Engineer: The target is a bacterial DUF6194 domain-containing protein.

Target sequence: MRPDDGPGAGDTFFIYDPERDLPDNKQMPFATIVTKDYGDFDNLSKLDRDGVYRLNIGVSRETFRTLFPTDTEHDFAAFDTLMPHPVYAPQSWVSVLNPSEPTFESAKPLLAEAYQRAARRVN

Starting minibinder: MEKVLREAEKRGYKFRLVRVEDEFGVYAVHEATRPDGSVKAYPFPATTNLDLAFEEFIKLWFKR

The two are predicted to dock like this:
């Protein structure tokens, strides 16, 4: 049942819940790693390719607008490129497919921000 | 507050998509109630693609 039923099988959800007491409906991830497409809902990154994954990070509106101050076209299937999340950009989520080491280093501050924002919500 | 946006039943499961607005903002909660009555809920960022999101959530519960 658990690994094979429900959403997120094969995906990783990063949740701030240090006391392990948040109810299910409050366990909002601040970052995720997704390894597959979700039908027509989320399929622009072409994640159904072997070895492809997308790191997604929930940042603040201010950070999002700093990163992406203008509307531009993005190739959502491109690797190693930080970009707006194909579905959740309106909620200030960003994404990167298969980041190289330098790109991941540049994403670490975003992960730290997302973590701290999640911690403030819980506390 | 909470507002149920979609409901469905399939293969003994009950599914709900609920919009929540609270001190953390506006987000969506997908709920599945298993045939034994146990409930699992998953919060996600809000989206305008409600039918697609709900359909994909339901699909994830069923395997061949």

Analyst: All structures and binding effects here are computed estimates that experiments would have to confirm.

Engineer: What consequence does D22N/P43N have for binding?

Analyst: Binding is predicted to become stronger, so this becomes the template. On binder strand 4, P43 rests against target N25, Q27 and M28. Asparagine keeps those contacts and adds hydrogen bonds to the backbone of target D24 and Q27, which proline cannot donate. On strand 2, D22N gives up a salt bridge to target K26. The new bonds may outweigh that loss, but this trial does not separate the substitutions.

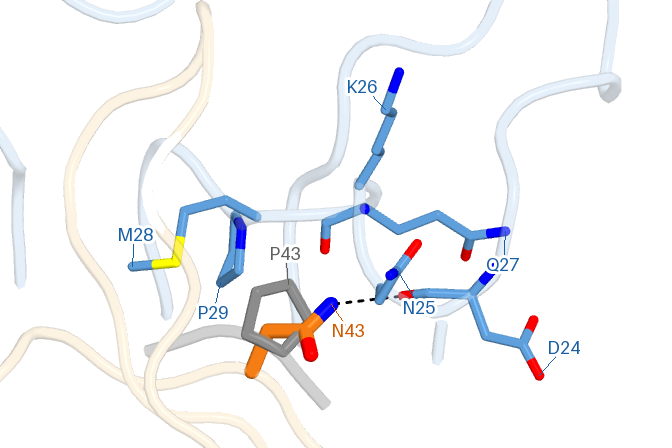
P43N beside target D24, N25, Q27 and M28, with the old side chain gray, the new one orange and target residues blue. Throughout, dashed lines are the polar contacts of just the one model drawn; a bond that most other predictions lack is treated as absent in the text.

Engineer: Does Y42L strengthen binding?

Analyst: No, modelled binding gets weaker, and Y42 stays. This strand 4 tyrosine lies against target P3, G6, P7, G8 and F13 and hydrogen-bonds to the backbone of target D5. Leucine retains only P7 and F13, suggesting that this glycine-rich target loop suits a broad, flat ring.

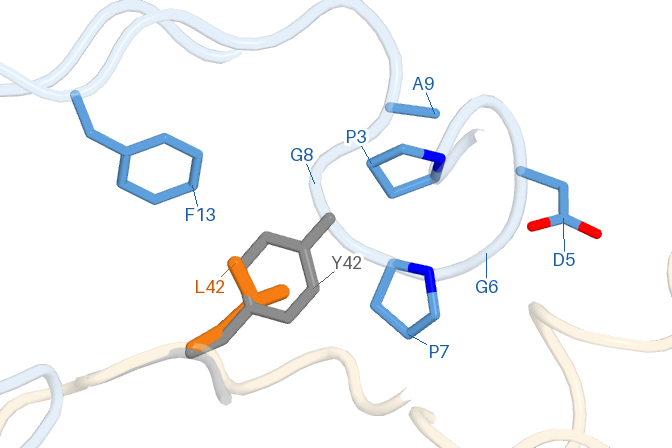
Y42L near target D5, P7 and F13.

Engineer: Is F24Y/F44R expected to increase affinity?

Analyst: No; a large decrease is expected, and the template stands. The binder's loop residue F24 touches target L22, K26, R121 and V122, while F44 on strand 4 meets target F13, Y38 and Y88. The variant cannot be placed reliably. A charge among those aromatic rings could be costly, but either substitution might be responsible.

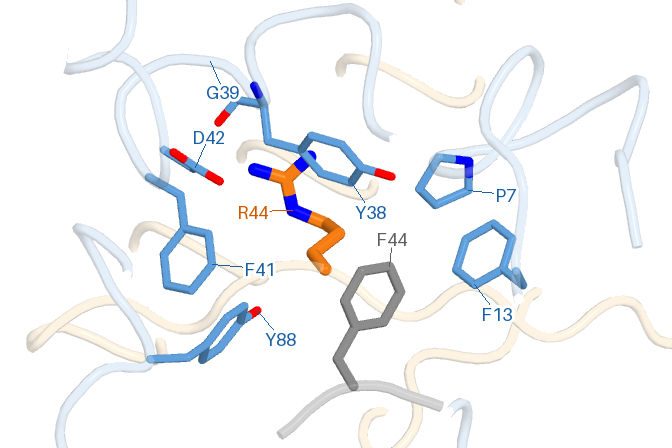
F44R laid onto the earlier design's pose, near target F13, Y38 and Y88.

Engineer: After N43P, how well does the binder bind?

Analyst: Less well than before, by prediction, so N43 is kept. Restoring proline removes the hydrogen bonds to the backbone of target D24 and Q27, leaving only contact with Q27. Because binder N22 is still present, this isolates a benefit of N43, probably from its amide bonding to the target loop.

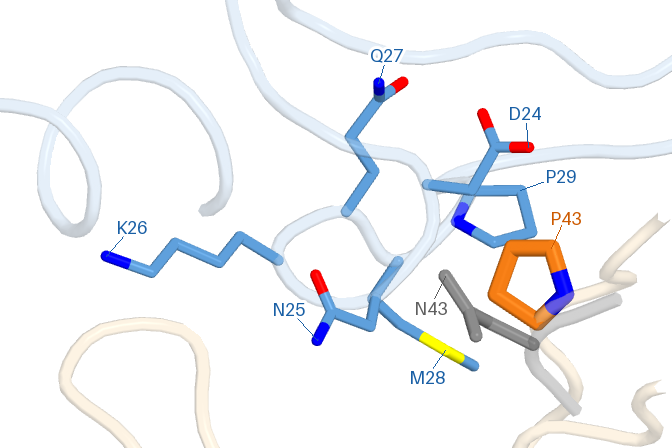
N43P beside target D24, N25 and Q27.

Engineer: Characterise the binding outcome of A46V/L60Y.

Analyst: Predicted binding is severely impaired, and neither is adopted. A46, in a binder loop, only grazes target Y88 and Q91, while L60 on the helix sits against target P7 and Y38. Both replacements are bulkier, so crowding is plausible, but there is no trustworthy bound structure to show where.

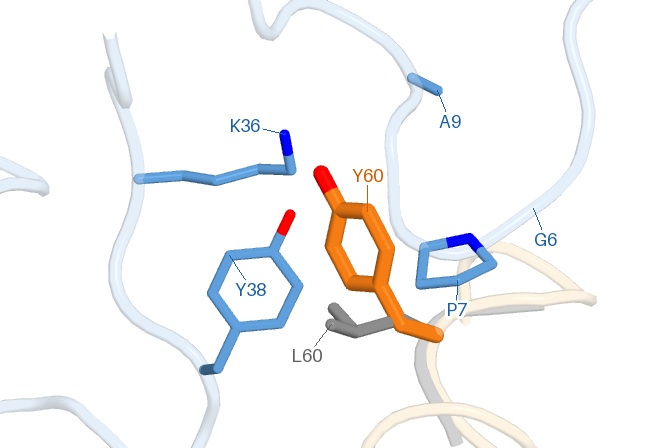
L60Y near target P7, K36 and Y38.

Engineer: What does Y42W do to binding?

Analyst: Computed binding becomes much stronger, and W42 joins the template. Tryptophan preserves the hydrogen bond to the target's D5 backbone and the contacts with G6, P7, G8 and F13, trading P3 for A9. Glycines leave the backbone exposed, and the larger ring probably covers it better. That fits the order here: leucine, then tyrosine, then tryptophan on top.

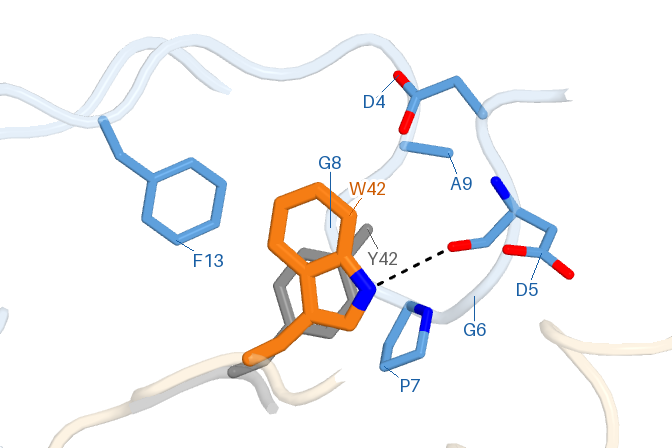
Y42W against target D5, G6, P7, G8, A9 and F13.

Engineer: Does F44R alone strengthen binding?

Analyst: No, it is predicted to get far weaker, with no dependable placement on the target. F44 stays, nestled against target P7, F13 and Y38. Burying arginine's charge in that largely nonpolar patch is probably unfavorable. This could account for the F24Y/F44R result, leaving the effect of F24Y unknown.

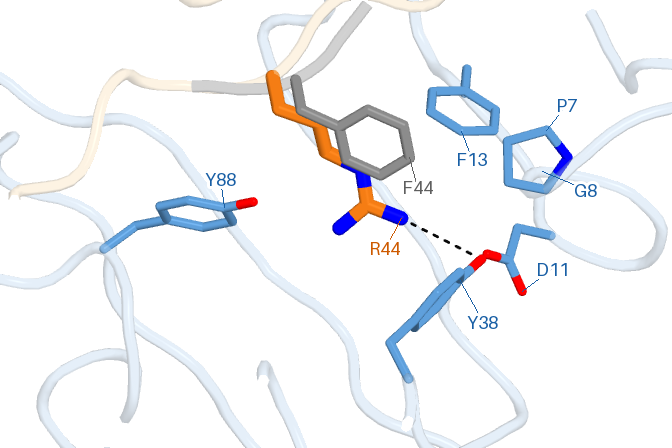
F44R among target P7, F13 and Y38.

Engineer: Is F24H expected to raise affinity?

Analyst: No; a steep drop is expected, so the template is unchanged. Binder F24 contacts target L22, K26, R121 and V122, with a backbone hydrogen bond to R121. The histidine variant yields no reliable complex. Its more polar ring may be a poor partner for nonpolar side chains and the carbon stems of lysine and arginine.

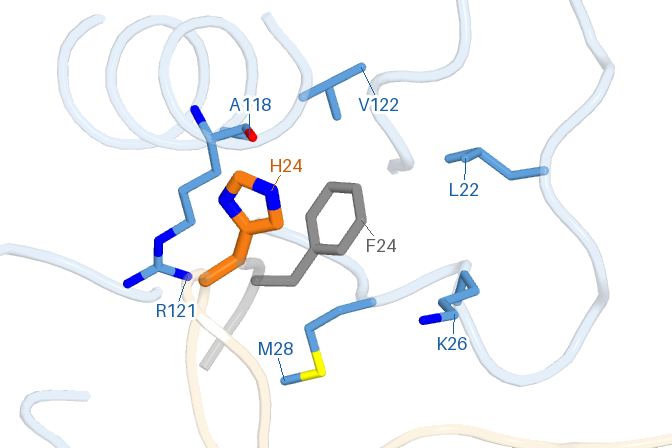
F24H near target L22, K26, R121 and V122.

Engineer: How well does the binder bind after W61H?

Analyst: Probably far less well, according to the prediction, and W61 remains. From the binder's helix, it covers target D5, G6 and P7. The variant's position is uncertain, but a smaller, more polar ring would presumably cover less of that loop.

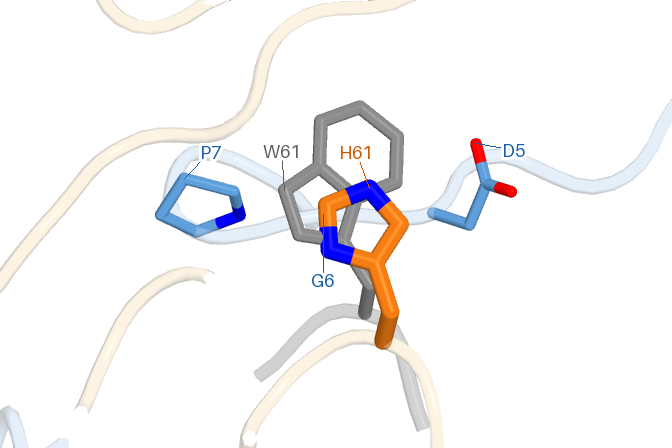
W61H laid onto the earlier design's pose, beside target D5, G6 and P7.

Engineer: How would you characterise the outcome of F24L?

Analyst: Predicted binding improves, and L24 enters the template. Leucine exchanges phenylalanine's contacts for target A118, on a helix. Elsewhere, binder E2 replaces E23 as the salt-bridge partner of target K26, and binder V20 and V29 meet target M28 and N25 respectively, although hydrogen bonds to N25 are lost. The contacts alone don't clearly explain the gain. Taken with histidine, it suggests that nonpolar character matters more here than a ring.

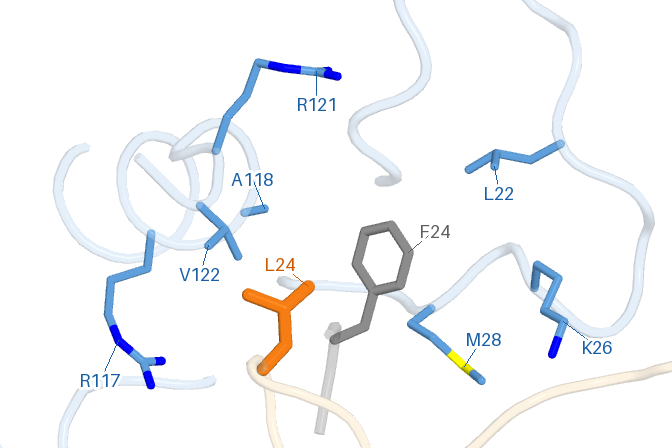
F24L near target L22, A118, R121 and V122.

Engineer: What consequence does T48D have?

Analyst: Essentially none; computed binding is about the same, and the template keeps T48. Neither residue makes lasting contact with the target from this binder loop, which probably explains why the charge is tolerated.

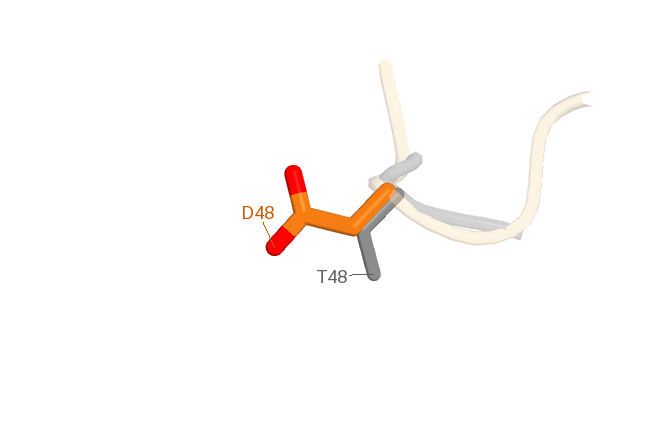
T48D, with no target residue close enough to be drawn.

Engineer: Does W42Y strengthen binding in this template?

Analyst: No, modelled binding gets much weaker, so W42 is retained. Tyrosine still bonds to the target's D5 backbone and regains P3, but loses D4 and A9. Binder F44 also trades target P7 for Y88. Since both rings come with the hydrogen bond, tryptophan's advantage probably lies in its size and fit.

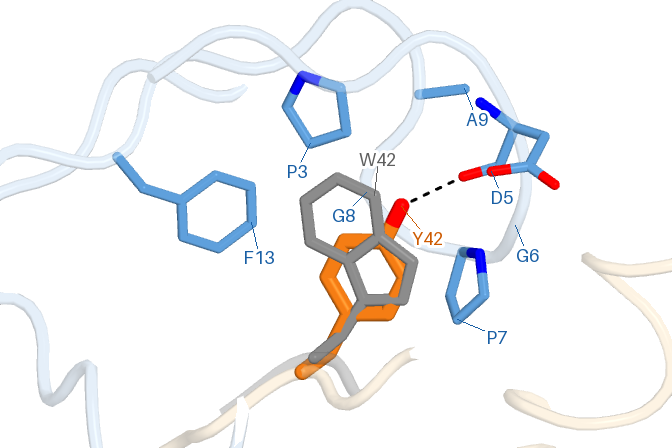
W42Y beside target P3, D5, P7, A9 and F13.

Engineer: Should we expect higher affinity from K40N/T47F?

Analyst: No; a large decrease is expected, and both are set aside. K40 on binder strand 4 forms a salt bridge with target D24, and the binder's loop residue T47 touches target F41. Neutral asparagine cannot make that bridge, and phenylalanine may be too large. Without a credible bound structure or separate trials, the cause stays open.

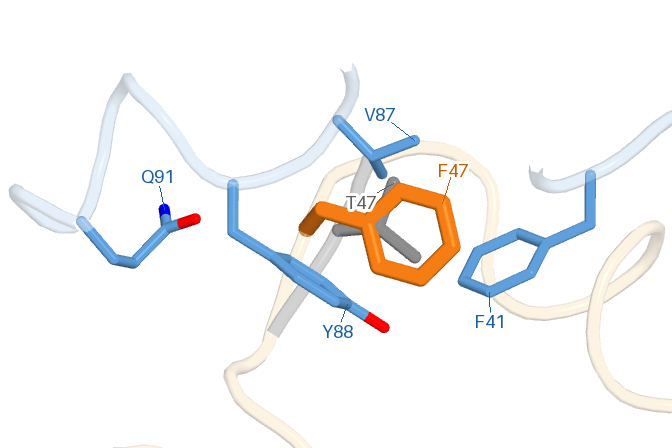
T47F near target F41, V87, Y88 and Q91.

Engineer: After R34K, how well does it bind?

Analyst: Much less well in the prediction, so R34 stays. On binder strand 3, either residue forms a salt bridge with target D5, and lysine even avoids arginine's closeness to the like charge of target R2. However, binder K40 loses its bridge to target D24, and binder W42 loses its bond to target D5 and its contact with A9. Arginine may help hold this arrangement together in a way that charge alone cannot.

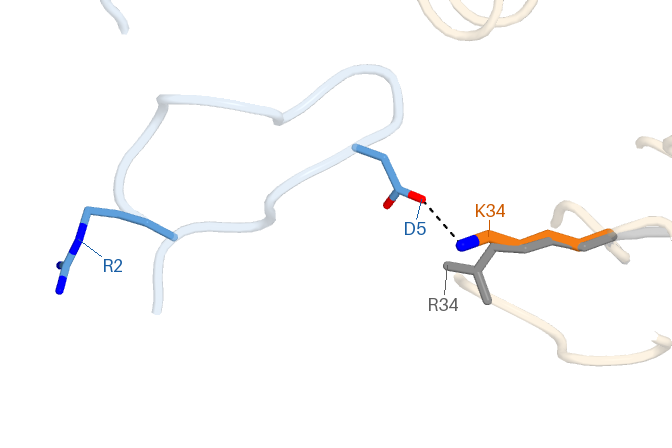
R34K beside target R2 and D5.

Engineer: Characterise the outcome of N49L/E56D.

Analyst: Computed binding is greatly impaired, and the template stands. Binder N49, in a loop, only brushes target F41. E56 on the helix lies along target G39, D40 and F41 and hydrogen-bonds to D40's backbone despite their like charges. The shorter aspartate might not reach, but the variant has no reliable placement, and N49L could also contribute.

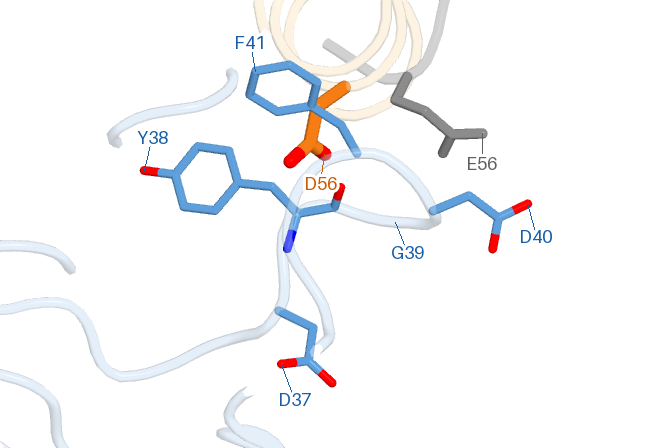
E56D laid onto the earlier design's pose, near target G39, D40 and F41.

Engineer: What effect does W61F have on binding?

Analyst: Binding is predicted to become much weaker, so W61 is kept. Where tryptophan spans target D5, G6 and P7, phenylalanine reaches only P7. Binder R34 and W42 also lose their links to target D5, though W42 gains a bond to the P7 backbone. As histidine also fares poorly, this position seems to need tryptophan's full breadth.

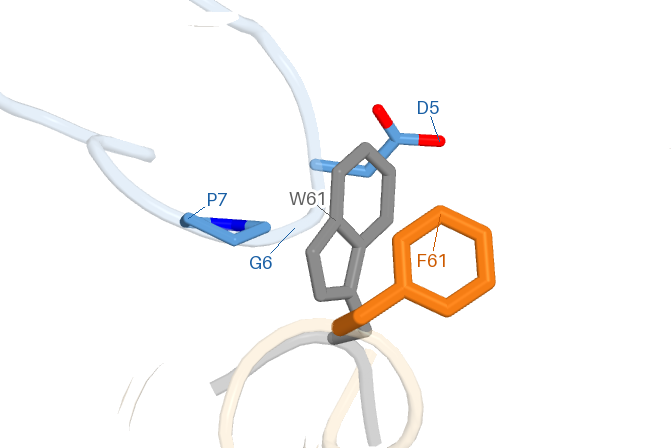
W61F beside target D5, G6 and P7.

Engineer: Which design is best overall?

Analyst: The one carrying D22N/F24L/Y42W/P43N, which is predicted to bind far better than the start and has a confidently modelled interface.

Its sequence: MEKVLREAEKRGYKFRLVRVENELGVYAVHEATRPDGSVKAWNFPATTNLDLAFEEFIKLWFKR

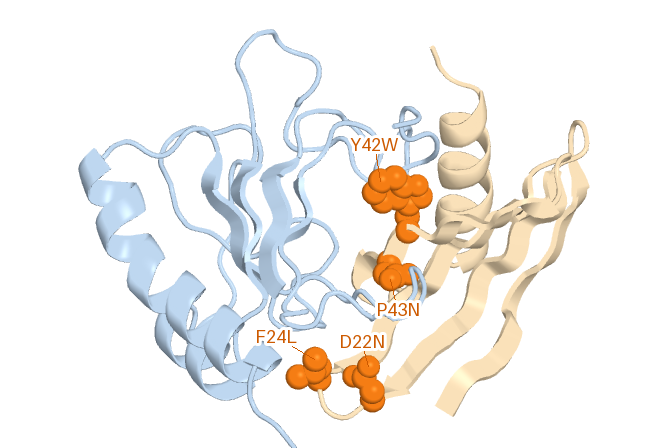
The whole final complex, with the target pale blue, the binder pale orange and side chains that differ from the start as orange spheres.

Engineer: What does this target want from a binder?

Analyst: The predictions favor broad aromatic cover around the target's D5 to A9 loop, from tryptophans at binder positions 42 and 61, with binder F44 against target P7, F13 and Y38. They also favor asparagine at binder position 43 for bonding to the target backbone, arginine at 34 opposite target D5, and nonpolar leucine at 24 near target A118.

Binder K40, T47, E56 and L60 make further contacts that look worth preserving, though they are changed only in paired substitutions. Position 48 tolerates aspartate, and the contribution of N22 is unresolved. On the binder, the predictions argue against smaller side chains at 42 or 61, proline at 43, arginine at 44, histidine at 24 and even the seemingly conservative lysine at 34.